# A nanobody against malonate decarboxylase acyl carrier protein

The nanobody covered a surface of malonate decarboxylase acyl carrier protein built mostly from strands, with loops and part of a helix at its margins. There a tryptophan, a histidine and a leucine lay among charged and polar side chains.

Target sequence: MALTELEFEFKTENPKTITSDWTHAGVLGSGDMEVLMRPCENGGIASIKIKTKVHGFDEVWKNVLERFVQTQRLGNIVIEINDNAATPPVVVRRLQQALENAE

Starting nanobody: EVQLVESGGGLVQPGGSLTLSCAASGFTSLIEAMAWYRQAPGKKRELVAGITLGGSPMYMDSVKGRFTISRDNAKNSVYLQMNSLRAEDTAVYYCATKLRIGGKYETVWGQGTLVTVSS

All structures and outcomes here were predicted computationally, and none was confirmed by experiment. Numbering is sequential along each chain and follows no antibody scheme. Substitutions were always in the nanobody, and the residues they touched were the target's. Each step began from the best design so far, the baseline.

## CDR2 and its neighbours on the strands

Step 1 changed S to Q at position 56 and M to Q at position 58. S56 had hydrogen-bonded to target E34 and N82, while M58 lay against W22 and R38. The variant ranked lower, and no reliable pose emerged. Lengthening the serine or making position 58 polar could each have been responsible.

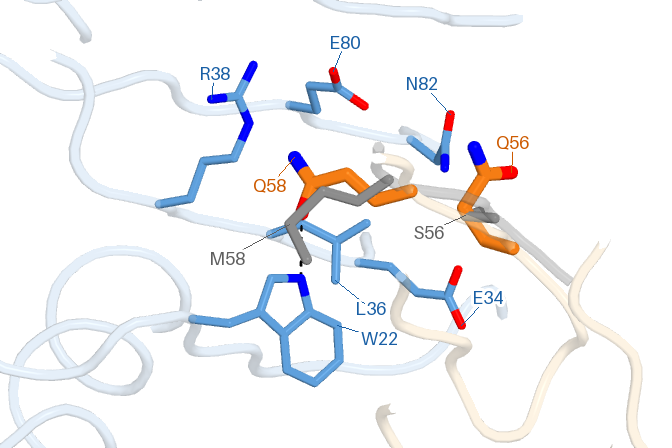
S to Q at position 56 and M to Q at position 58 near target W22, E34, R38 and N82, with old side chains gray, new ones orange and target residues blue. In every panel, a dashed line is a polar contact in that particular model; the discussion ignores those that don't recur across predictions.

Step 2 combined A to T at position 35, G to L at position 54 and Y to E at position 105. A35 had touched target W22, G54 had made a backbone hydrogen bond to E34, and Y105 had rested on N101. This design came out behind in the prediction. It could not be placed with confidence, leaving no contacts to explain the loss.

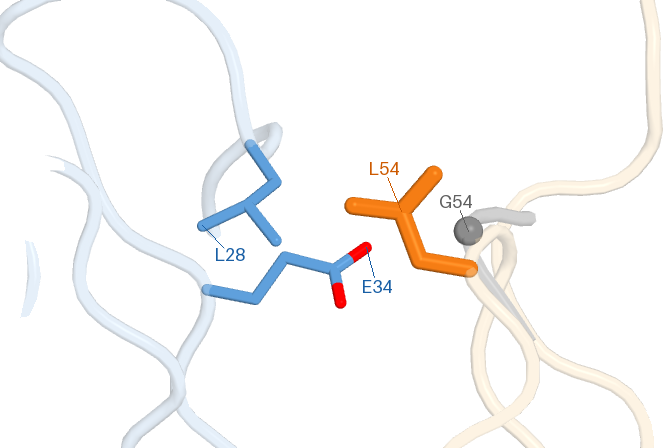
G to L at position 54, beside target L28 and E34.

Step 3 changed M to I at position 58, where methionine had contacted target W22 and R38. The modelled interface improved, and I58 entered the baseline. Isoleucine kept both contacts and added L36 and M37, while nanobody K64 gained a salt bridge to target E80. The branched hydrophobic side chain probably fitted this patch more snugly in this background.

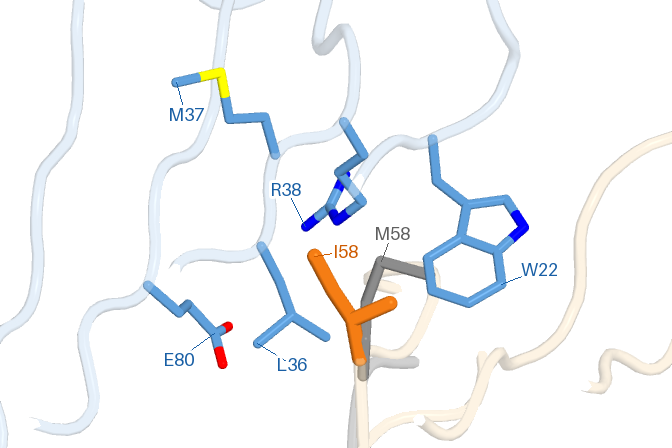
M to I at position 58, among target W22, L36, M37 and R38.

Step 4 changed G to S at position 50, S to R at position 56 and I to Y at position 58. G50 had grazed target W22, S56 had bonded to E34 and N82, and I58 had covered W22, L36, M37 and R38. The variant ranked far lower and lacked a dependable pose. Every substitution added bulk, which suggested crowding.

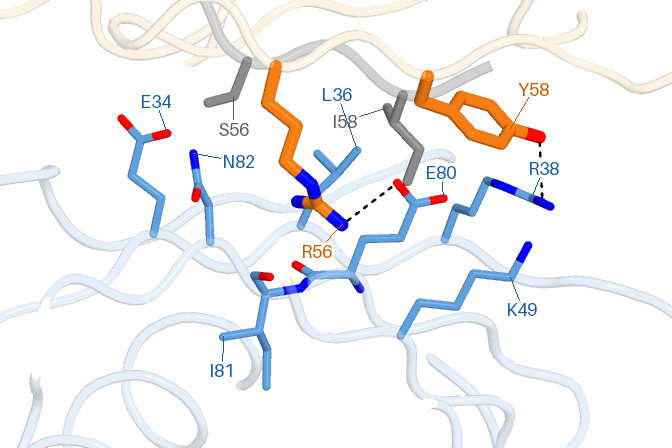
S to R at position 56 and I to Y at position 58, near target E34, L36, R38 and N82.

Step 5 introduced A to Y at position 35, I to W at position 58 and K to Y at position 98. All three original residues had met target W22, the lysine by a hydrogen bond to its backbone. The modelled interface deteriorated sharply, with no trustworthy placement. There was probably too little room for three aromatic side chains around the tryptophan.

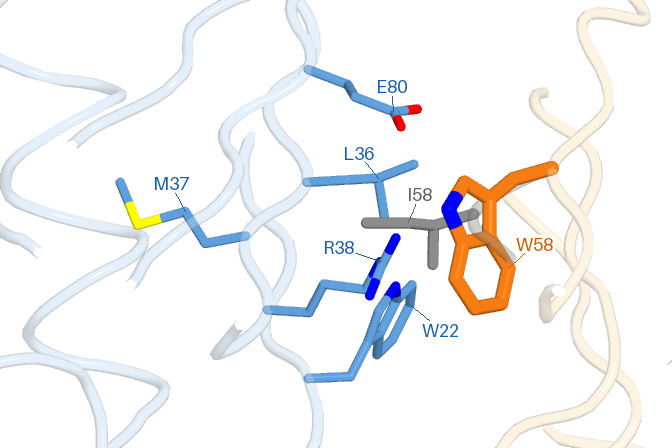
I to W at position 58, with target W22, L36 and R38.

Step 6 changed T to S at position 52, P to T at position 57 and E to R at position 106. T52 had touched target H24 and L36 and hydrogen-bonded to E34, P57 had brushed L36 and E80, and E106 had no lasting partner. The ranking was essentially unchanged, so the baseline stayed. S52 kept H24 and E34 but lost L36, and the other two positions behaved as before. Nanobody S56 gained packing against target E34 while A33 lost H24, so small effects may have cancelled.

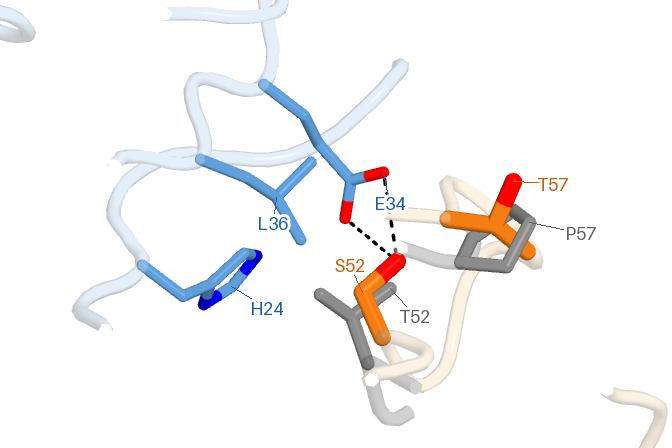
T to S at position 52 and P to T at position 57, near target H24, E34 and L36.

## Target H24 and the nearby hydrophobic patch

Step 7 changed K to E at position 98 in CDR3, where lysine had hydrogen-bonded to the backbone of target W22. The design ranked higher and became the baseline. E98 bonded to target H24 instead. A carboxylate can accept a hydrogen bond from a histidine ring, and probably suited that neighbour better than a positive charge did.

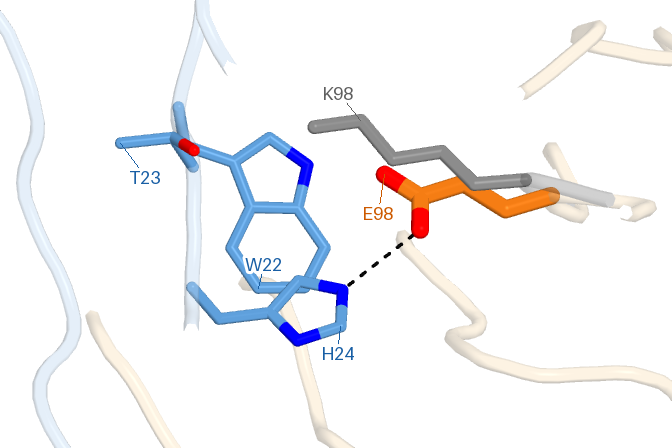
K to E at position 98, beside target W22, T23 and H24.

Step 8 combined I to F at position 51, T to P at position 52 and E to W at position 98. I51 had only skimmed target W22, T52 had contacted H24, E34 and L36, and E98 had bonded to H24. The variant came out far behind, without a credible pose. Proline may have distorted CDR2, or the aromatic side chains may not have fitted.

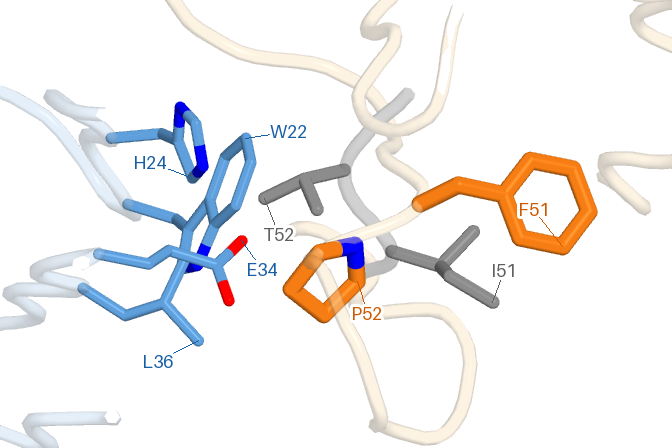
I to F at position 51 and T to P at position 52, near target W22, H24, E34 and L36.

Step 9 changed S to T at position 56 and I to M at position 58. The serine had bonded to target E34, and the isoleucine had lain across W22, L36, M37 and R38. This pair ranked lower. T56 kept the bond and reached L36, but M58 lost M37, and nanobody Y59 lost its backbone hydrogen bond to target R38. Either substitution could have shifted CDR2 along the strands.

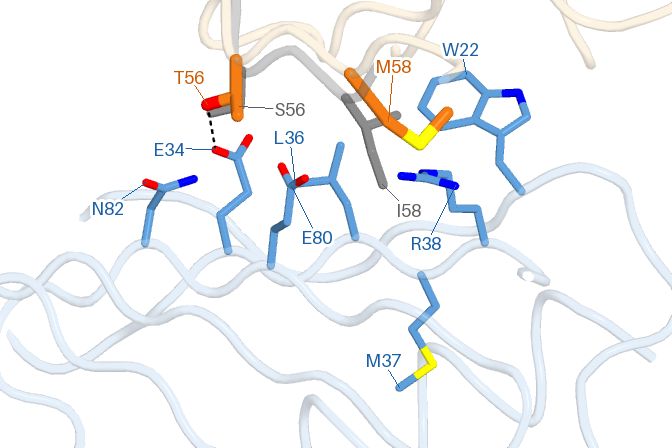
S to T at position 56 and I to M at position 58, with target E34, L36, M37 and R38.

Step 10 changed G to Y at position 50, S to H at position 56 and I to D at position 58. G50 had sat at the edge of target W22, S56 had bonded to E34, and I58 had occupied the patch around L36. The design fell far behind in the prediction and had no reliable pose. Added bulk and a charge on a hydrophobic surface were both plausible causes.

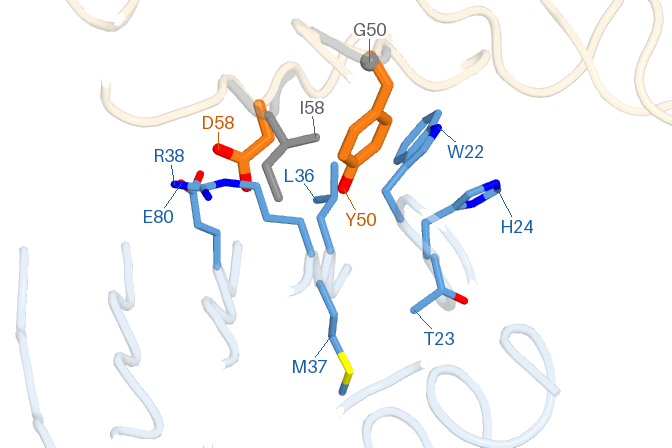
G to Y at position 50 and I to D at position 58, laid onto the earlier design's pose near target W22, H24, L36 and R38.

Step 11 changed I to L at position 58, which had touched target W22, L36, M37 and R38. The two designs ranked about level, and isoleucine was retained. Leucine held only L36 and R38, and nanobody E98 lost its bond to target H24. The contacts did not explain why those losses mattered so little.

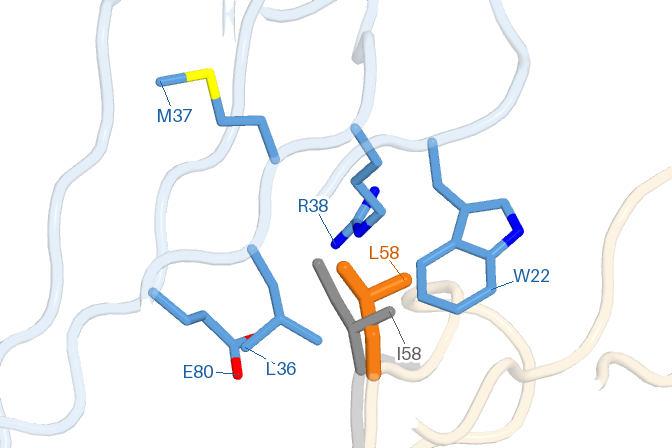
I to L at position 58, among target W22, L36, M37 and R38.

## Around target E34 and W22

Step 12 brought G to S at position 54, Y to I at position 105 and T to N at position 107. In the baseline, G54 and T107 had no persistent contacts, and Y105 only brushed target H24 and N101. The variant came out ahead, and all three substitutions were carried forward. S54 hydrogen-bonded to target E34, while I105 and N107 made no consistent contact. The new bond was the likeliest contributor, although it was never tested alone.

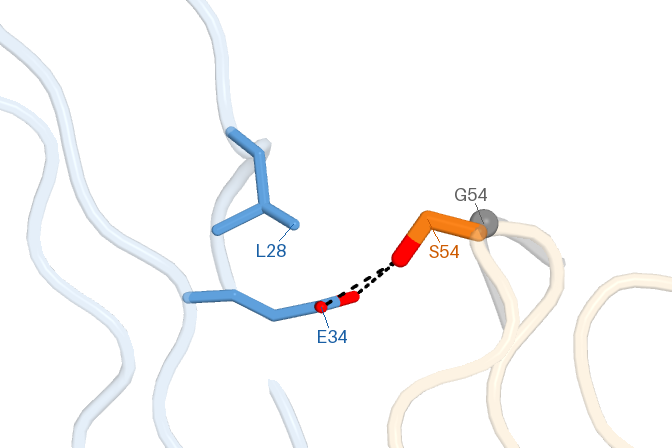
G to S at position 54, beside target L28 and E34.

Step 13 changed only G to Y at position 50, where glycine had made glancing contact with target W22. The modelled interface deteriorated severely, and the nanobody could not be confidently placed. The absence of a side chain probably left room for the tryptophan, room that a tyrosine ring would have taken.

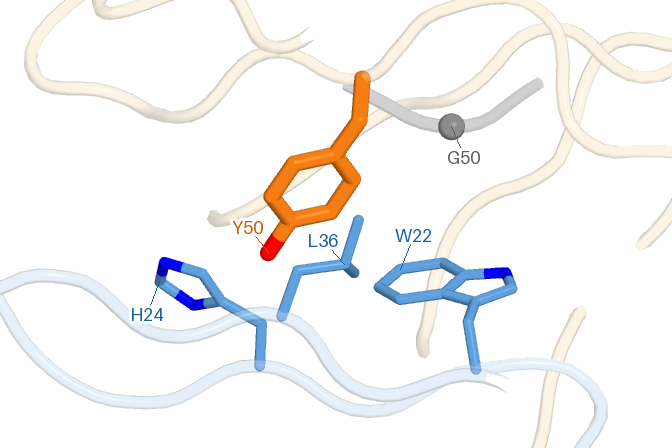
G to Y at position 50, near target W22, H24 and L36.

Step 14 paired A to W at position 35 with S to Y at position 56. A35 had rested against target W22, and S56 had bonded to E34 and N82. The design ranked far lower and gave no convincing pose. Either large ring could have obstructed a close approach.

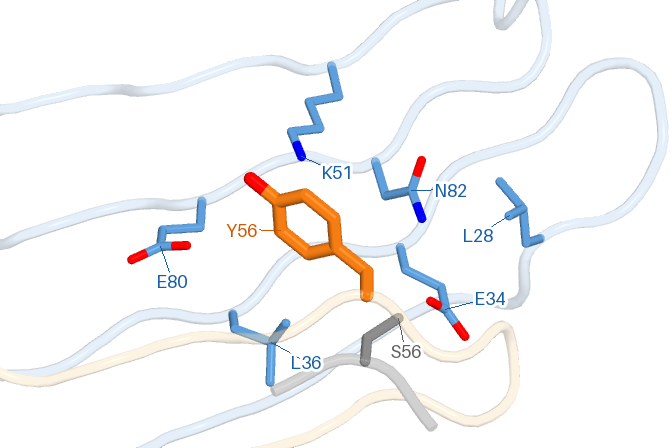
S to Y at position 56, with target E34, L36 and N82.

Step 15 changed T to V at position 52 and P to A at position 57. T52 had lain against target H24, E34 and L36 and hydrogen-bonded to E34, while P57 had grazed L36 and E80. The modelled interface improved, and both joined the baseline. V52 gave up E34 and L36 and sat against W22 and H24, while A57 remained peripheral. A nonpolar side chain may have suited those rings, with nanobody serines already serving E34, but removing proline could also have relaxed the loop.

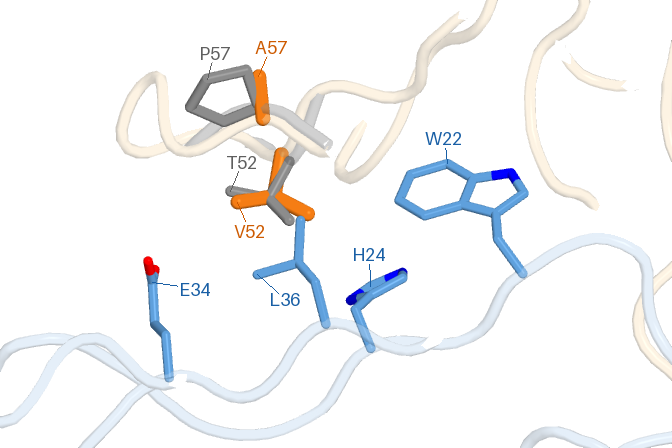
T to V at position 52 and P to A at position 57, near target W22, H24, E34 and L36.

Step 16 combined A to L at position 33, S to T at position 56 and R to K at position 100. A33 had touched target W22 and H24, S56 had bonded to E34 and N82, and R100 had skimmed N101. The variant came out far behind. L33 kept only W22, T56 kept E34 but traded N82 for L36, and K100 had no stable partner. Nanobody E98 also lost its bond to target H24, so disruption around that histidine may have contributed.

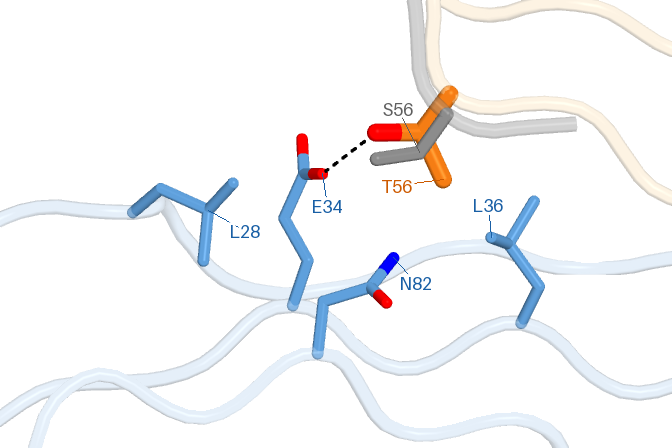
S to T at position 56, beside target E34, L36 and N82.

Step 17 changed I to M at position 58, where isoleucine now touched target W22, L36, M37, R38 and E80. The ranking hardly moved, and I58 stayed. Methionine lost W22 but held the rest, including M37, which it had missed earlier. Isoleucine's advantage therefore seemed to depend on the surrounding residues.

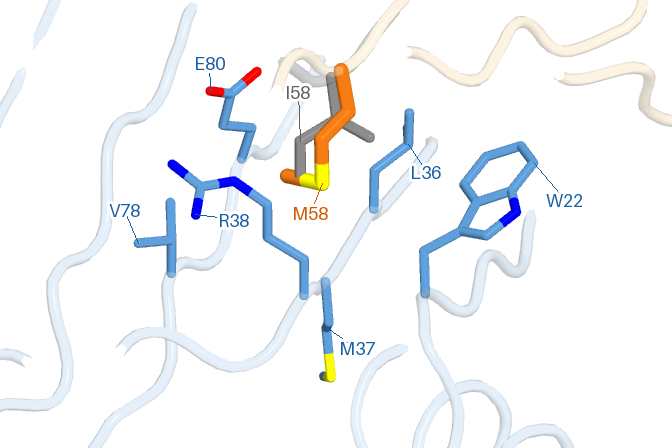
I to M at position 58, among target W22, L36, M37, R38 and E80.

## The whole interface

The best design came from step 15 and ranked far higher than the start, with a confidently predicted interface. It carried V52, S54, A57, I58, E98, I105 and N107.

Final nanobody: EVQLVESGGGLVQPGGSLTLSCAASGFTSLIEAMAWYRQAPGKKRELVAGIVLSGSAIYMDSVKGRFTISRDNAKNSVYLQMNSLRAEDTAVYYCATELRIGGKIENVWGQGTLVTVSS

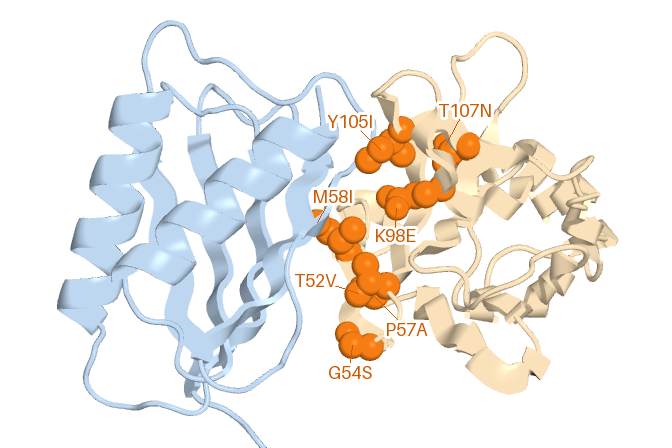
The final complex, with the target pale blue, the nanobody pale orange and side chains that differ from the start as orange spheres.

The predictions favored a close-fitting pocket for target W22, with small nanobody residues at positions 33, 35 and 50 and aliphatic ones at 47, 52 and 58. Isoleucine served well at position 58, although leucine and methionine each matched it in one background. Around this core, they favored serines at 54 and 56 facing target E34, and glutamate at 98 facing H24. The framework supplied Y37 against target D21 and salt bridges from D61 to target R38 and from K64 to target E80, though these positions were never varied.

The clearest thing to avoid was tyrosine at position 50. Designs with larger residues at 33, 35 or 56, or with polar or aromatic residues at 58, also ranked lower, but always carried other substitutions. Overall, the predictions favored compact hydrophobic side chains around the target's tryptophan, bordered by hydrogen-bond partners for its histidine and glutamate.